# Fitting a helical minibinder to pdtaR

A protein surface that mixes oily side chains with carboxylates poses an awkward problem. A binder has to cover the nonpolar groups closely, yet any acid it shields from water needs a new polar partner. The site considered here, on the putative transcriptional regulatory protein pdtaR from Palleronia abyssalis, is such a surface: a helix bearing leucine, isoleucine, methionine and aspartate, with a loop and the start of another helix alongside.

Target sequence: MQGKRILLVEDDTLIAMDIAMSLQDQGYTVSGPVRNEAEAFDLLTRETPDIAILDVHLGRDTDSFGIAKELRHRNIPLFFLTGYSEATIDVPDTLVGTTRLGKPVATKHLLRTIEAELAD

Starting binder, 86 residues: MSEEEILREFEEGVIFITRRYEEHVEALLERFEAMVEELIEEGDEEEIERTAELYEFVLINRREDFIDRLEELLEAFEEALREARQ

Computed backbone of the complex, before any changes:
Amino acid sequence: MQGKRILLVEDDTLIAMDIAMSLQDQGYTVSGPVRNEAEAFDLLTRETPDIAILDVHLGRDTDSFGIAKELRHRNIPLFFLTGYSEATIDVPDTLVGTTRLGKPVATKHLLRTIEAELAD
Amino acid sequence: MSEEEILREFEEGVIFITRRYEEHVEALLERFEAMVEELIEEGDEEEIERTAELYEFVLINRREDFIDRLEELLEAFEEALREARQ
């Protein structure tokens, strides 16, 4: 899906860089990566991504659910990245049914998920 | 497409995939080194260990992706050769 703009919200620098470079190799434009809610909202004032990839946790005690709710309000598709030990974490009711991928995520699985979300 | 052109495209694809892999791994190494250097200055040994584990994991992802892309290129090459012979 060349030419699509992906917002990546991930506070781990190595994971963010690996994902961003992998997406850029496939012809996507990566917005960010951004590490927190303030950066994400600032970016959204300037850009409208076609899809967003959100790490569930952003730092020690912060999650990405505020970002996810805003993206849903804007009708921007999204999916979550979760830590291995976080496979059972509960999301708010308004975000139930949102696709989740466990980190570290294999590149081909990430790309398939993006294509599936953009097709729907 | 002639078989010569099909071979040339395959060779160019292998070179491109290999160079992208090398550039990707090199960029990750540079970032990893910078992160570890900062953590050493801070004396945060637990975070150094966690960062090294993450680095190993992204390297494994890069190697698996590299192999997958080469396998896909080879399959496309073989299919193109079969079609050129019809």
């Amino acid at each position: 899906m060349q030419g699509k703009r992906i917002l990546l919200v991930e506070d781990d620098t190595l994971i963010a860089m690996d994902i961003a470079m992998s997406l850029q190799d496939q012809g996507y434009t990566v917005s960010g990566p951004v590490r927190n809610e303030a950066e994400a909202f600032d970016l959204l004032t300037r850009e409208t991504p076609d899809i967003a990839i959100l790490d569930v946790h952003l730092g020690r005690d912060t999650d990405s659910f505020g970002i996810a709710k805003e993206l849903r309000h804007r009708n921007i598709p999204l999916f979550f990245l979760t830590g291995y030990s976080e496979a059972t974490i509960d999301v708010p009711d308004t975000l139930v049914g949102t696709t989740r991928l466990g980190k570290p995520v294999a590149t081909k699985h990430l790309l398939r998920t993006i294509e599936a979300e953009l097709a729907d | 497409m002639s078989e010569e052109e099909i071979l040339r495209e395959f060779e160019e694809g292998v070179i491109f995939i290999t160079r992208r892999y090398e550039e990707h791994v090199e960029a990750l190494l540079e970032r990893f080194e910078a992160m570890v250097e900062e953590l050493i200055e801070e004396g945060d040994e637990e975070e150094i260990e966690r960062t090294a584990e993450l680095y190993e994991f992204v390297l494994i992802n890069r190697r698996e992706d590299f192999i997958d892309r080469l396998e896909e290129l080879l399959e496309a090459f073989e299919e193109a050769l079969r079609e050129a012979r019809q």

Nothing here has been measured, and the structures and effects on binding all come from computation.

The binder's first helix lies against Thr13, Leu14, Met17 and Met21 of the target. Its second reaches the target's Asp18, Ser22 and the stretch from Pro104 to Lys108. Every mutation is in the binder, and each mutant is compared with its parent, the best design so far.

1. R31E is predicted to be about as tight as the parent. Arginine and glutamate at this first-helix position both rest against the target's Thr13, Leu14 and Met17. Those neighbours are uncharged, so the side chain's carbon stem may matter more than its charge. The parent stays.

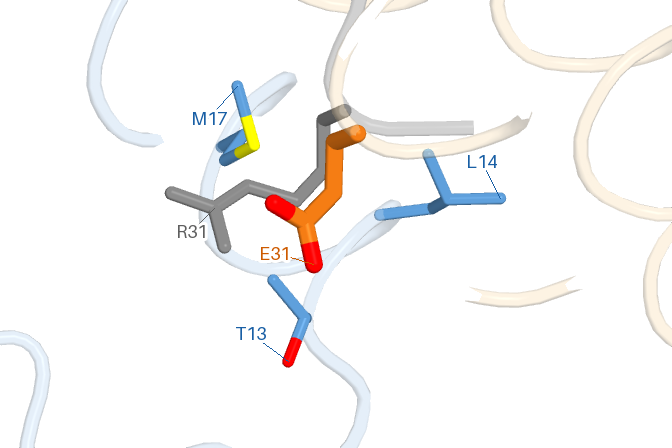
R31E beside target Thr13, Leu14 and Met17, with the old side chain gray, the new one orange and target residues blue. The close-ups each come from a single predicted structure, whose polar contacts are dashed; the text counts only contacts that most of the models share.

2. The L54Y change seems to hurt predicted binding. Leu54, on the binder's second helix, only grazes the target's Asp12 and Ile15, whereas tyrosine presses against them. The added contact brings no benefit, perhaps because the ring fits poorly beside the aspartate, and leucine is kept.

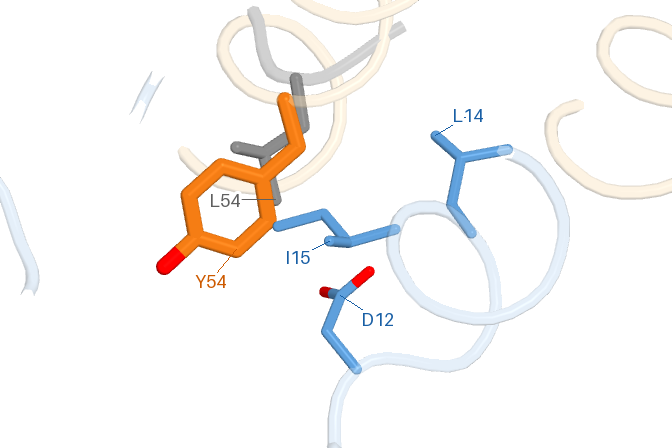
L54Y with target Asp12, Leu14 and Ile15.

3. It would seem that Y55Q leaves computed affinity where it was. Either side chain merely brushes the target's Leu14, so there is probably little to gain or lose. The mutation is not kept.

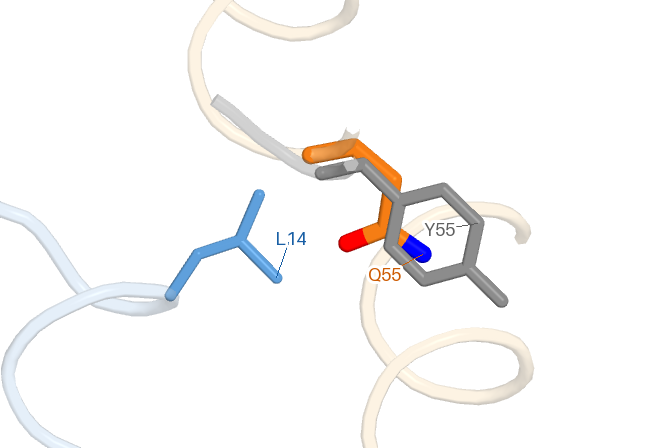
Y55Q with target Leu14.

4. V58Y is flagged as probably far looser than the parent in the model. The binder's Val58 sits against the target's Asp18, and tyrosine extends that contact to Ile15. Elsewhere, binder Asn61 gains hydrogen bonds to target Thr107, but binder Leu28, Phe32 and Asp65 all lose packing. The ring may be too bulky to fit without shifting its surroundings. Valine stays.

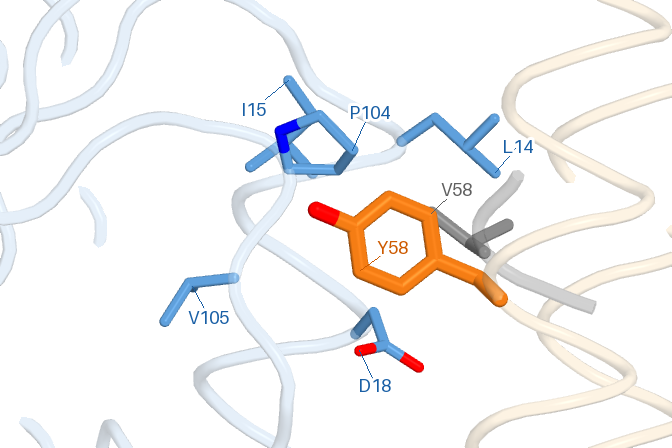
V58Y with target Leu14, Ile15, Asp18, Pro104 and Val105.

5. Together, L28A, R31Y, M35A and F57R seem to hurt modelled binding. The alanines give up most of the packing that binder Leu28 and Met35 supply to the target's Thr13, Leu14, Met17 and Asp18. The new Tyr31 keeps the old contacts, and the new Arg57 reaches target Tyr84 as well as Pro104. Lost nonpolar cover is a plausible cause, though no mutation is isolated. All are dropped.

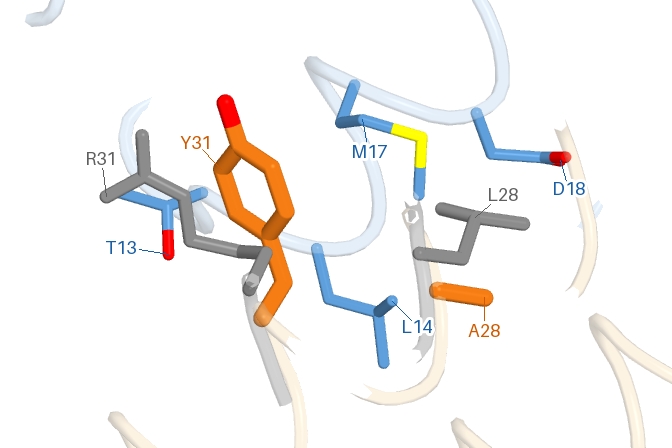
R31Y and L28A with target Thr13, Leu14, Met17 and Asp18.

6. R62T would seem to leave predicted affinity far lower. In the parent, Arg62 forms a salt bridge with the target's Asp18 and hydrogen bonds to its Ser22 and Thr107. With threonine, the binder cannot be placed reliably at all. This short, branched side chain probably cannot reach those partners, and arginine is retained.

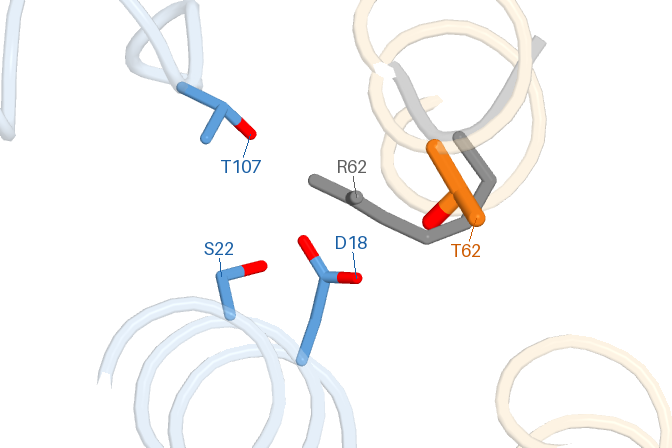
R62T laid onto the parent's pose, with target Asp18, Ser22 and Thr107.

7. The mutant with R20L, L28A, F32N and R69L is predicted to be much looser than the parent. It removes the binder's Arg20 salt bridge to target Asp25, along with Arg69 near the same acid. It also replaces nonpolar side chains that cover the target's Leu14 and Met17. No dependable binding arrangement emerges, so the blame cannot be divided, and the set is discarded.

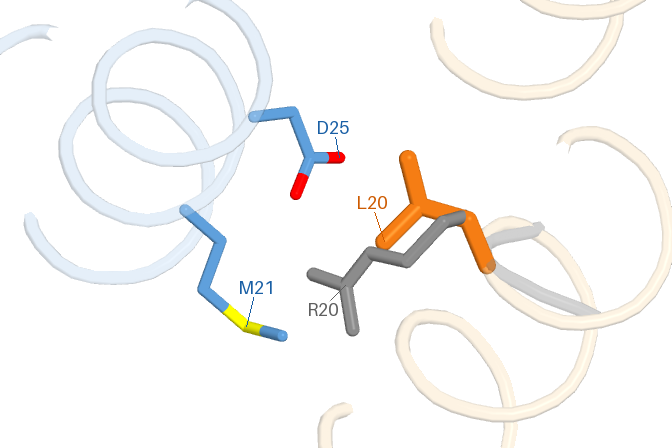
R20L laid onto the parent's pose, with target Met21 and Asp25.

8. The R31M change seems to do nothing to computed binding. Methionine lies along the target's Thr13, Leu14 and Met17 just as arginine and glutamate do, which supports the idea that charge matters little here. Arginine remains.

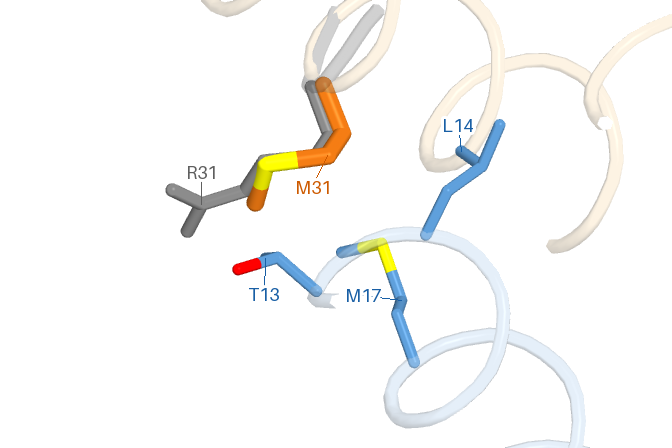
R31M with target Thr13, Leu14 and Met17.

9. It would seem that D65N leaves predicted affinity higher. The binder's Asp65 leans on target Thr107, while asparagine instead hydrogen bonds to target Asp25. An amide can donate a hydrogen bond where a carboxylate would be repelled, which likely explains the gain. Packing shifts too, with binder Leu28, Leu54 and Phe57 picking up target Met21, Leu14 and Val105 respectively, although binder His24 loses its bond to target Asp18. This mutant becomes the parent.

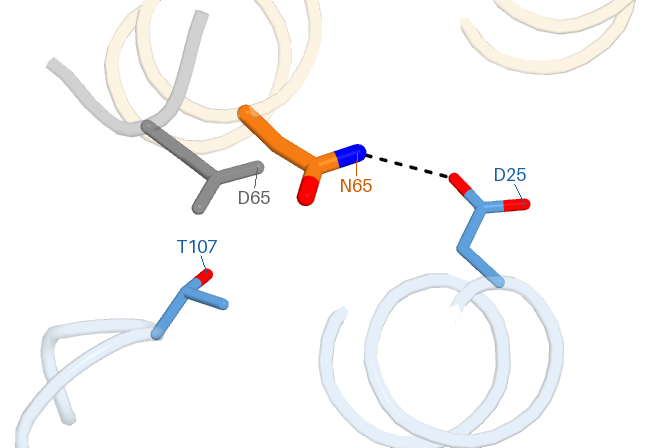
D65N with target Asp25 and Thr107.

10. The combination of R20E, L28F, L54H and D68E is expected to bind far more loosely than its parent. The new Glu20 puts a negative charge by target Asp25 in place of a salt bridge, and Glu68 fails to keep the bridge to target Lys108. The binder's Phe28 broadens its packing, while its His54 trades target Leu14 for a hydrogen bond to Asp12. The broken charge pairs are reasonable suspects, but so is the lost leucine. None of these mutations is kept.

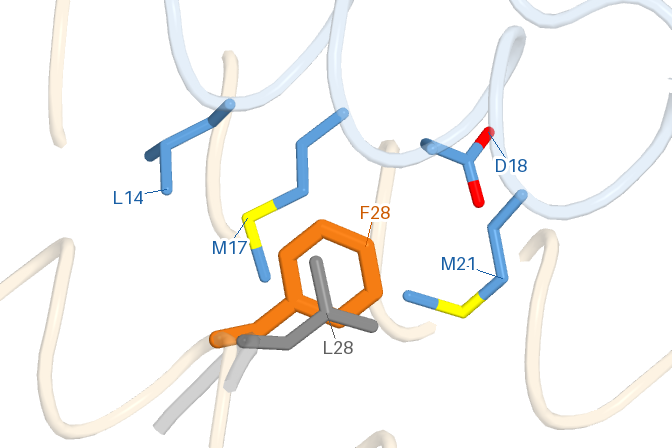
L28F with target Leu14, Met17, Asp18 and Met21.

11. The H24N change seems to make no difference to modelled binding. Both side chains rest on the target's Met21, suggesting that the ring is dispensable. Histidine stays.

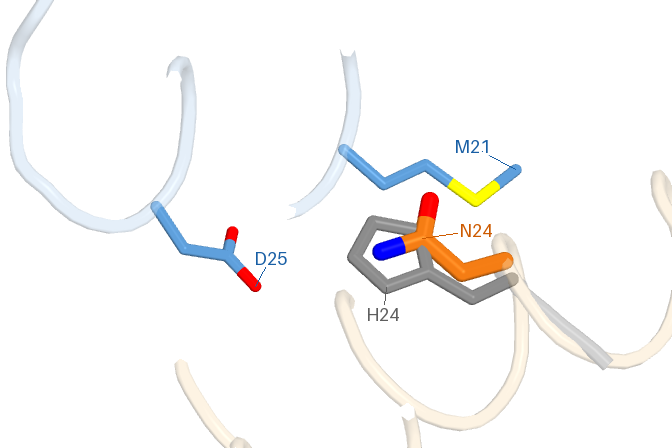
H24N with target Met21 and Asp25.

12. R31L, F57L, R62Y and R69K together appear to leave computed affinity much lower. The mutant has no trustworthy placement on the target. It lacks the Arg62 that bonds to target Asp18, Ser22 and Thr107, and the ring that covers target Pro104 and Val105. The R62T result makes position 62 a suspect, though the other mutations may contribute. The parent is unchanged.

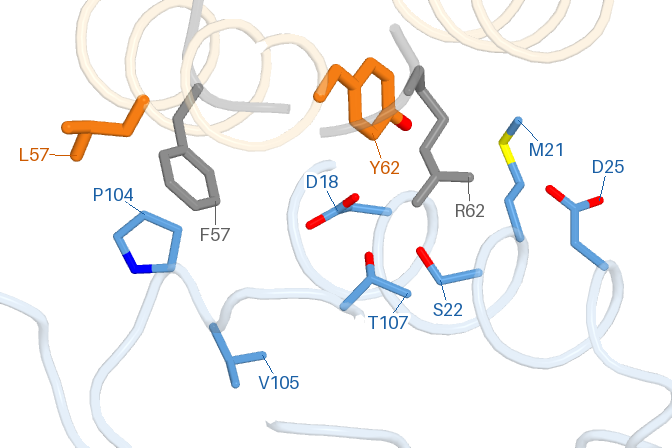
R62Y and F57L with target residues including Asp18, Ser22, Pro104, Val105 and Thr107.

13. R50H is probably indistinguishable from the parent in predicted binding. Neither side chain makes lasting contact with the target in this comparison, and arginine is kept.

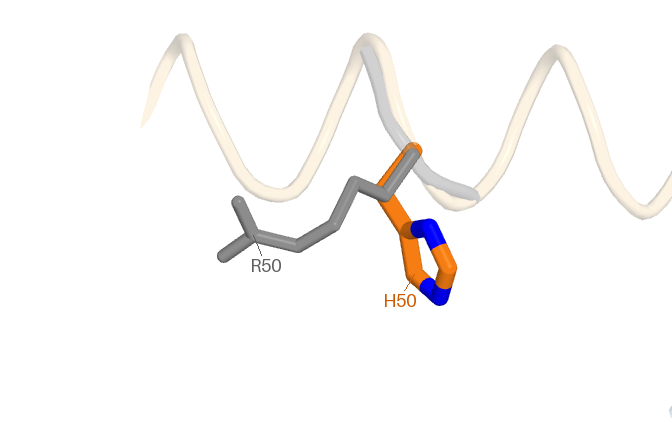
R50H, with no target residue close enough to be drawn.

14. The M35Q, F57W, V58I and E72Q changes seem to help predicted binding. The binder's Trp57 spans target Pro104 and Val105 and now reaches Ala106, while its Ile58 keeps target Asp18 and adds Leu14. Binder Gln35 has less contact with that leucine than methionine does, and position 72 stays off the interface. Fuller nonpolar packing may outweigh the loss of a hydrogen bond from binder Asn61 to the backbone of target Val105, but the credit belongs to the set. All four mutations join D65N in the new parent.

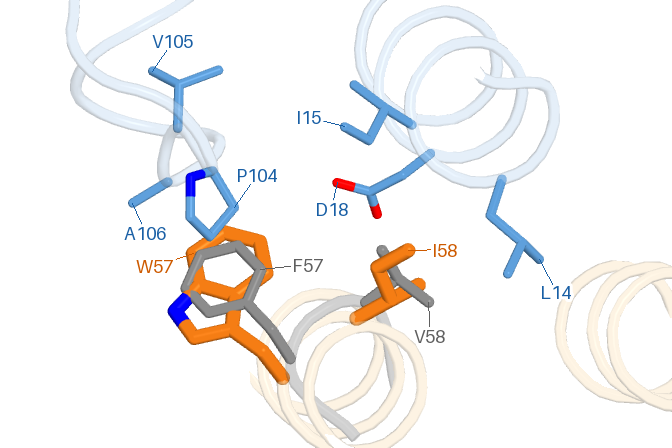
F57W and V58I with target Leu14, Ile15, Asp18, Pro104, Val105 and Ala106.

15. It would seem that F32M, Q35R, L54K and D68V leave modelled affinity far lower. The model finds no convincing way to seat this binder. Lysine brings a charge to where the parent's Leu54 covers target Leu14 and Ile15, and valine cannot form the salt bridge to target Lys108. Either could be costly, but neither is tested alone. The set is dropped.

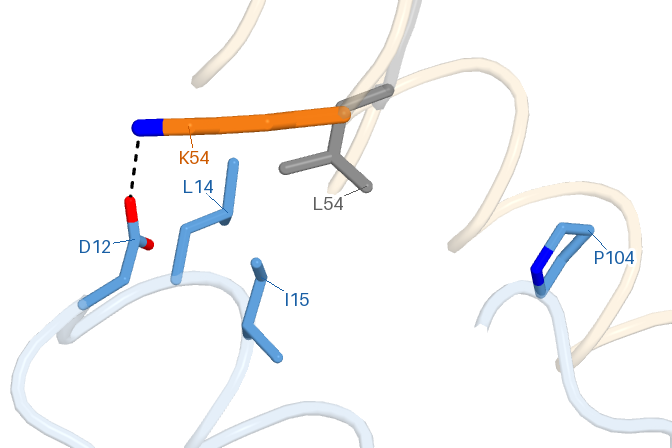
L54K with target Asp12, Leu14, Ile15 and Pro104.

16. R62Q is predicted to bind about as well as the parent. Glutamine gives up the salt bridge to target Asp18 and the bond to Thr107, yet it hydrogen bonds to the target's Ser22 and to both the side chain and backbone of Asp18. Set beside R62T, made in an earlier parent, this suggests that reach and hydrogen bonding matter more than positive charge. With no clear gain, arginine stays.

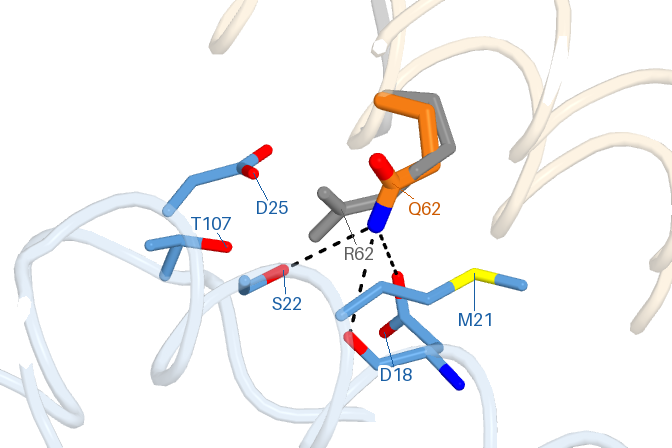
R62Q with target Asp18, Met21, Ser22, Asp25 and Thr107.

17. The L54I change seems to hurt computed binding badly. Isoleucine holds on to the target's Ile15 but loses Leu14, and the binder's Trp57 slips off target Val105 and Ala106. The two isomers differ only in where they branch, so a branch next to the backbone may alter how the second helix sits. Leucine is retained.

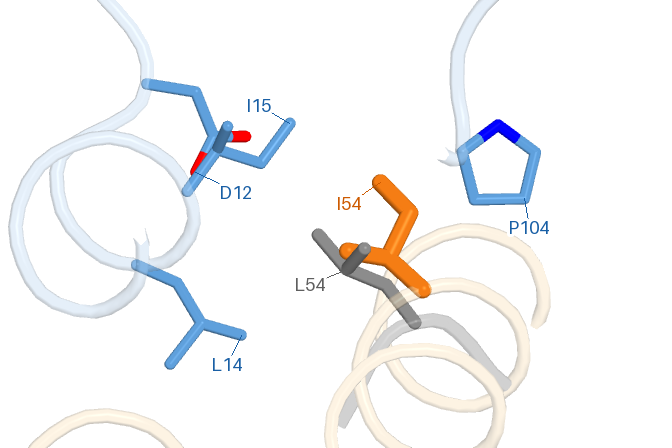
L54I with target Asp12, Leu14, Ile15 and Pro104.

The best design overall is mutant 14, which carries M35Q, F57W, V58I, D65N and E72Q. It is predicted to bind far better than the starting design, and its interface is modelled with confidence.

Final sequence: MSEEEILREFEEGVIFITRRYEEHVEALLERFEAQVEELIEEGDEEEIERTAELYEWILINRRENFIDRLEQLLEAFEEALREARQ

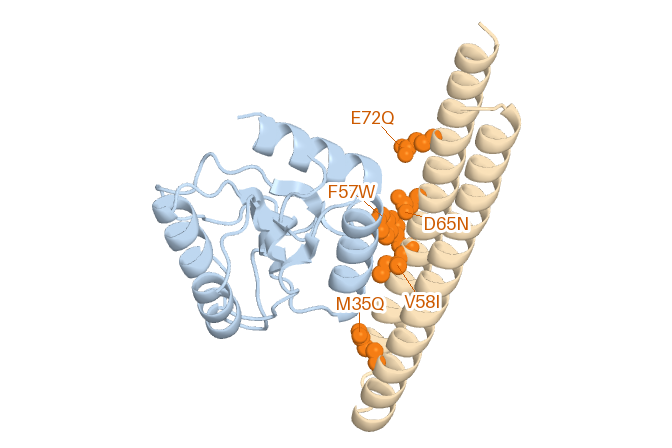
The final complex, with the target pale blue, the binder pale orange and the side chains that differ from the start as orange spheres.

The predictions favor a binder whose second helix fits the target's nonpolar patches closely. That means leucine at 54 against target Leu14 and Ile15 and, as part of a jointly tested set, tryptophan at 57 over the target's Pro104 to Ala106 loop and isoleucine at 58. On the binder's first helix, Leu28 covers the target's methionines and looks worth keeping, though it is only ever changed alongside other positions. Binder positions 24, 31, 50 and 55 tolerate the single mutations tried.

For the target's acids, the predictions favor hydrogen bond donors: a long polar side chain such as arginine or glutamine at 62 for Asp18 and neighbouring Ser22, and asparagine at 65, with arginines at 20 and 69, around Asp25. The binder's Asp68 supplies the opposite charge for target Lys108. The choices to avoid appear to be acids facing target Asp25, a short branched residue at 62, tyrosine at 54 or 58, and even the seemingly mild swap to isoleucine at 54.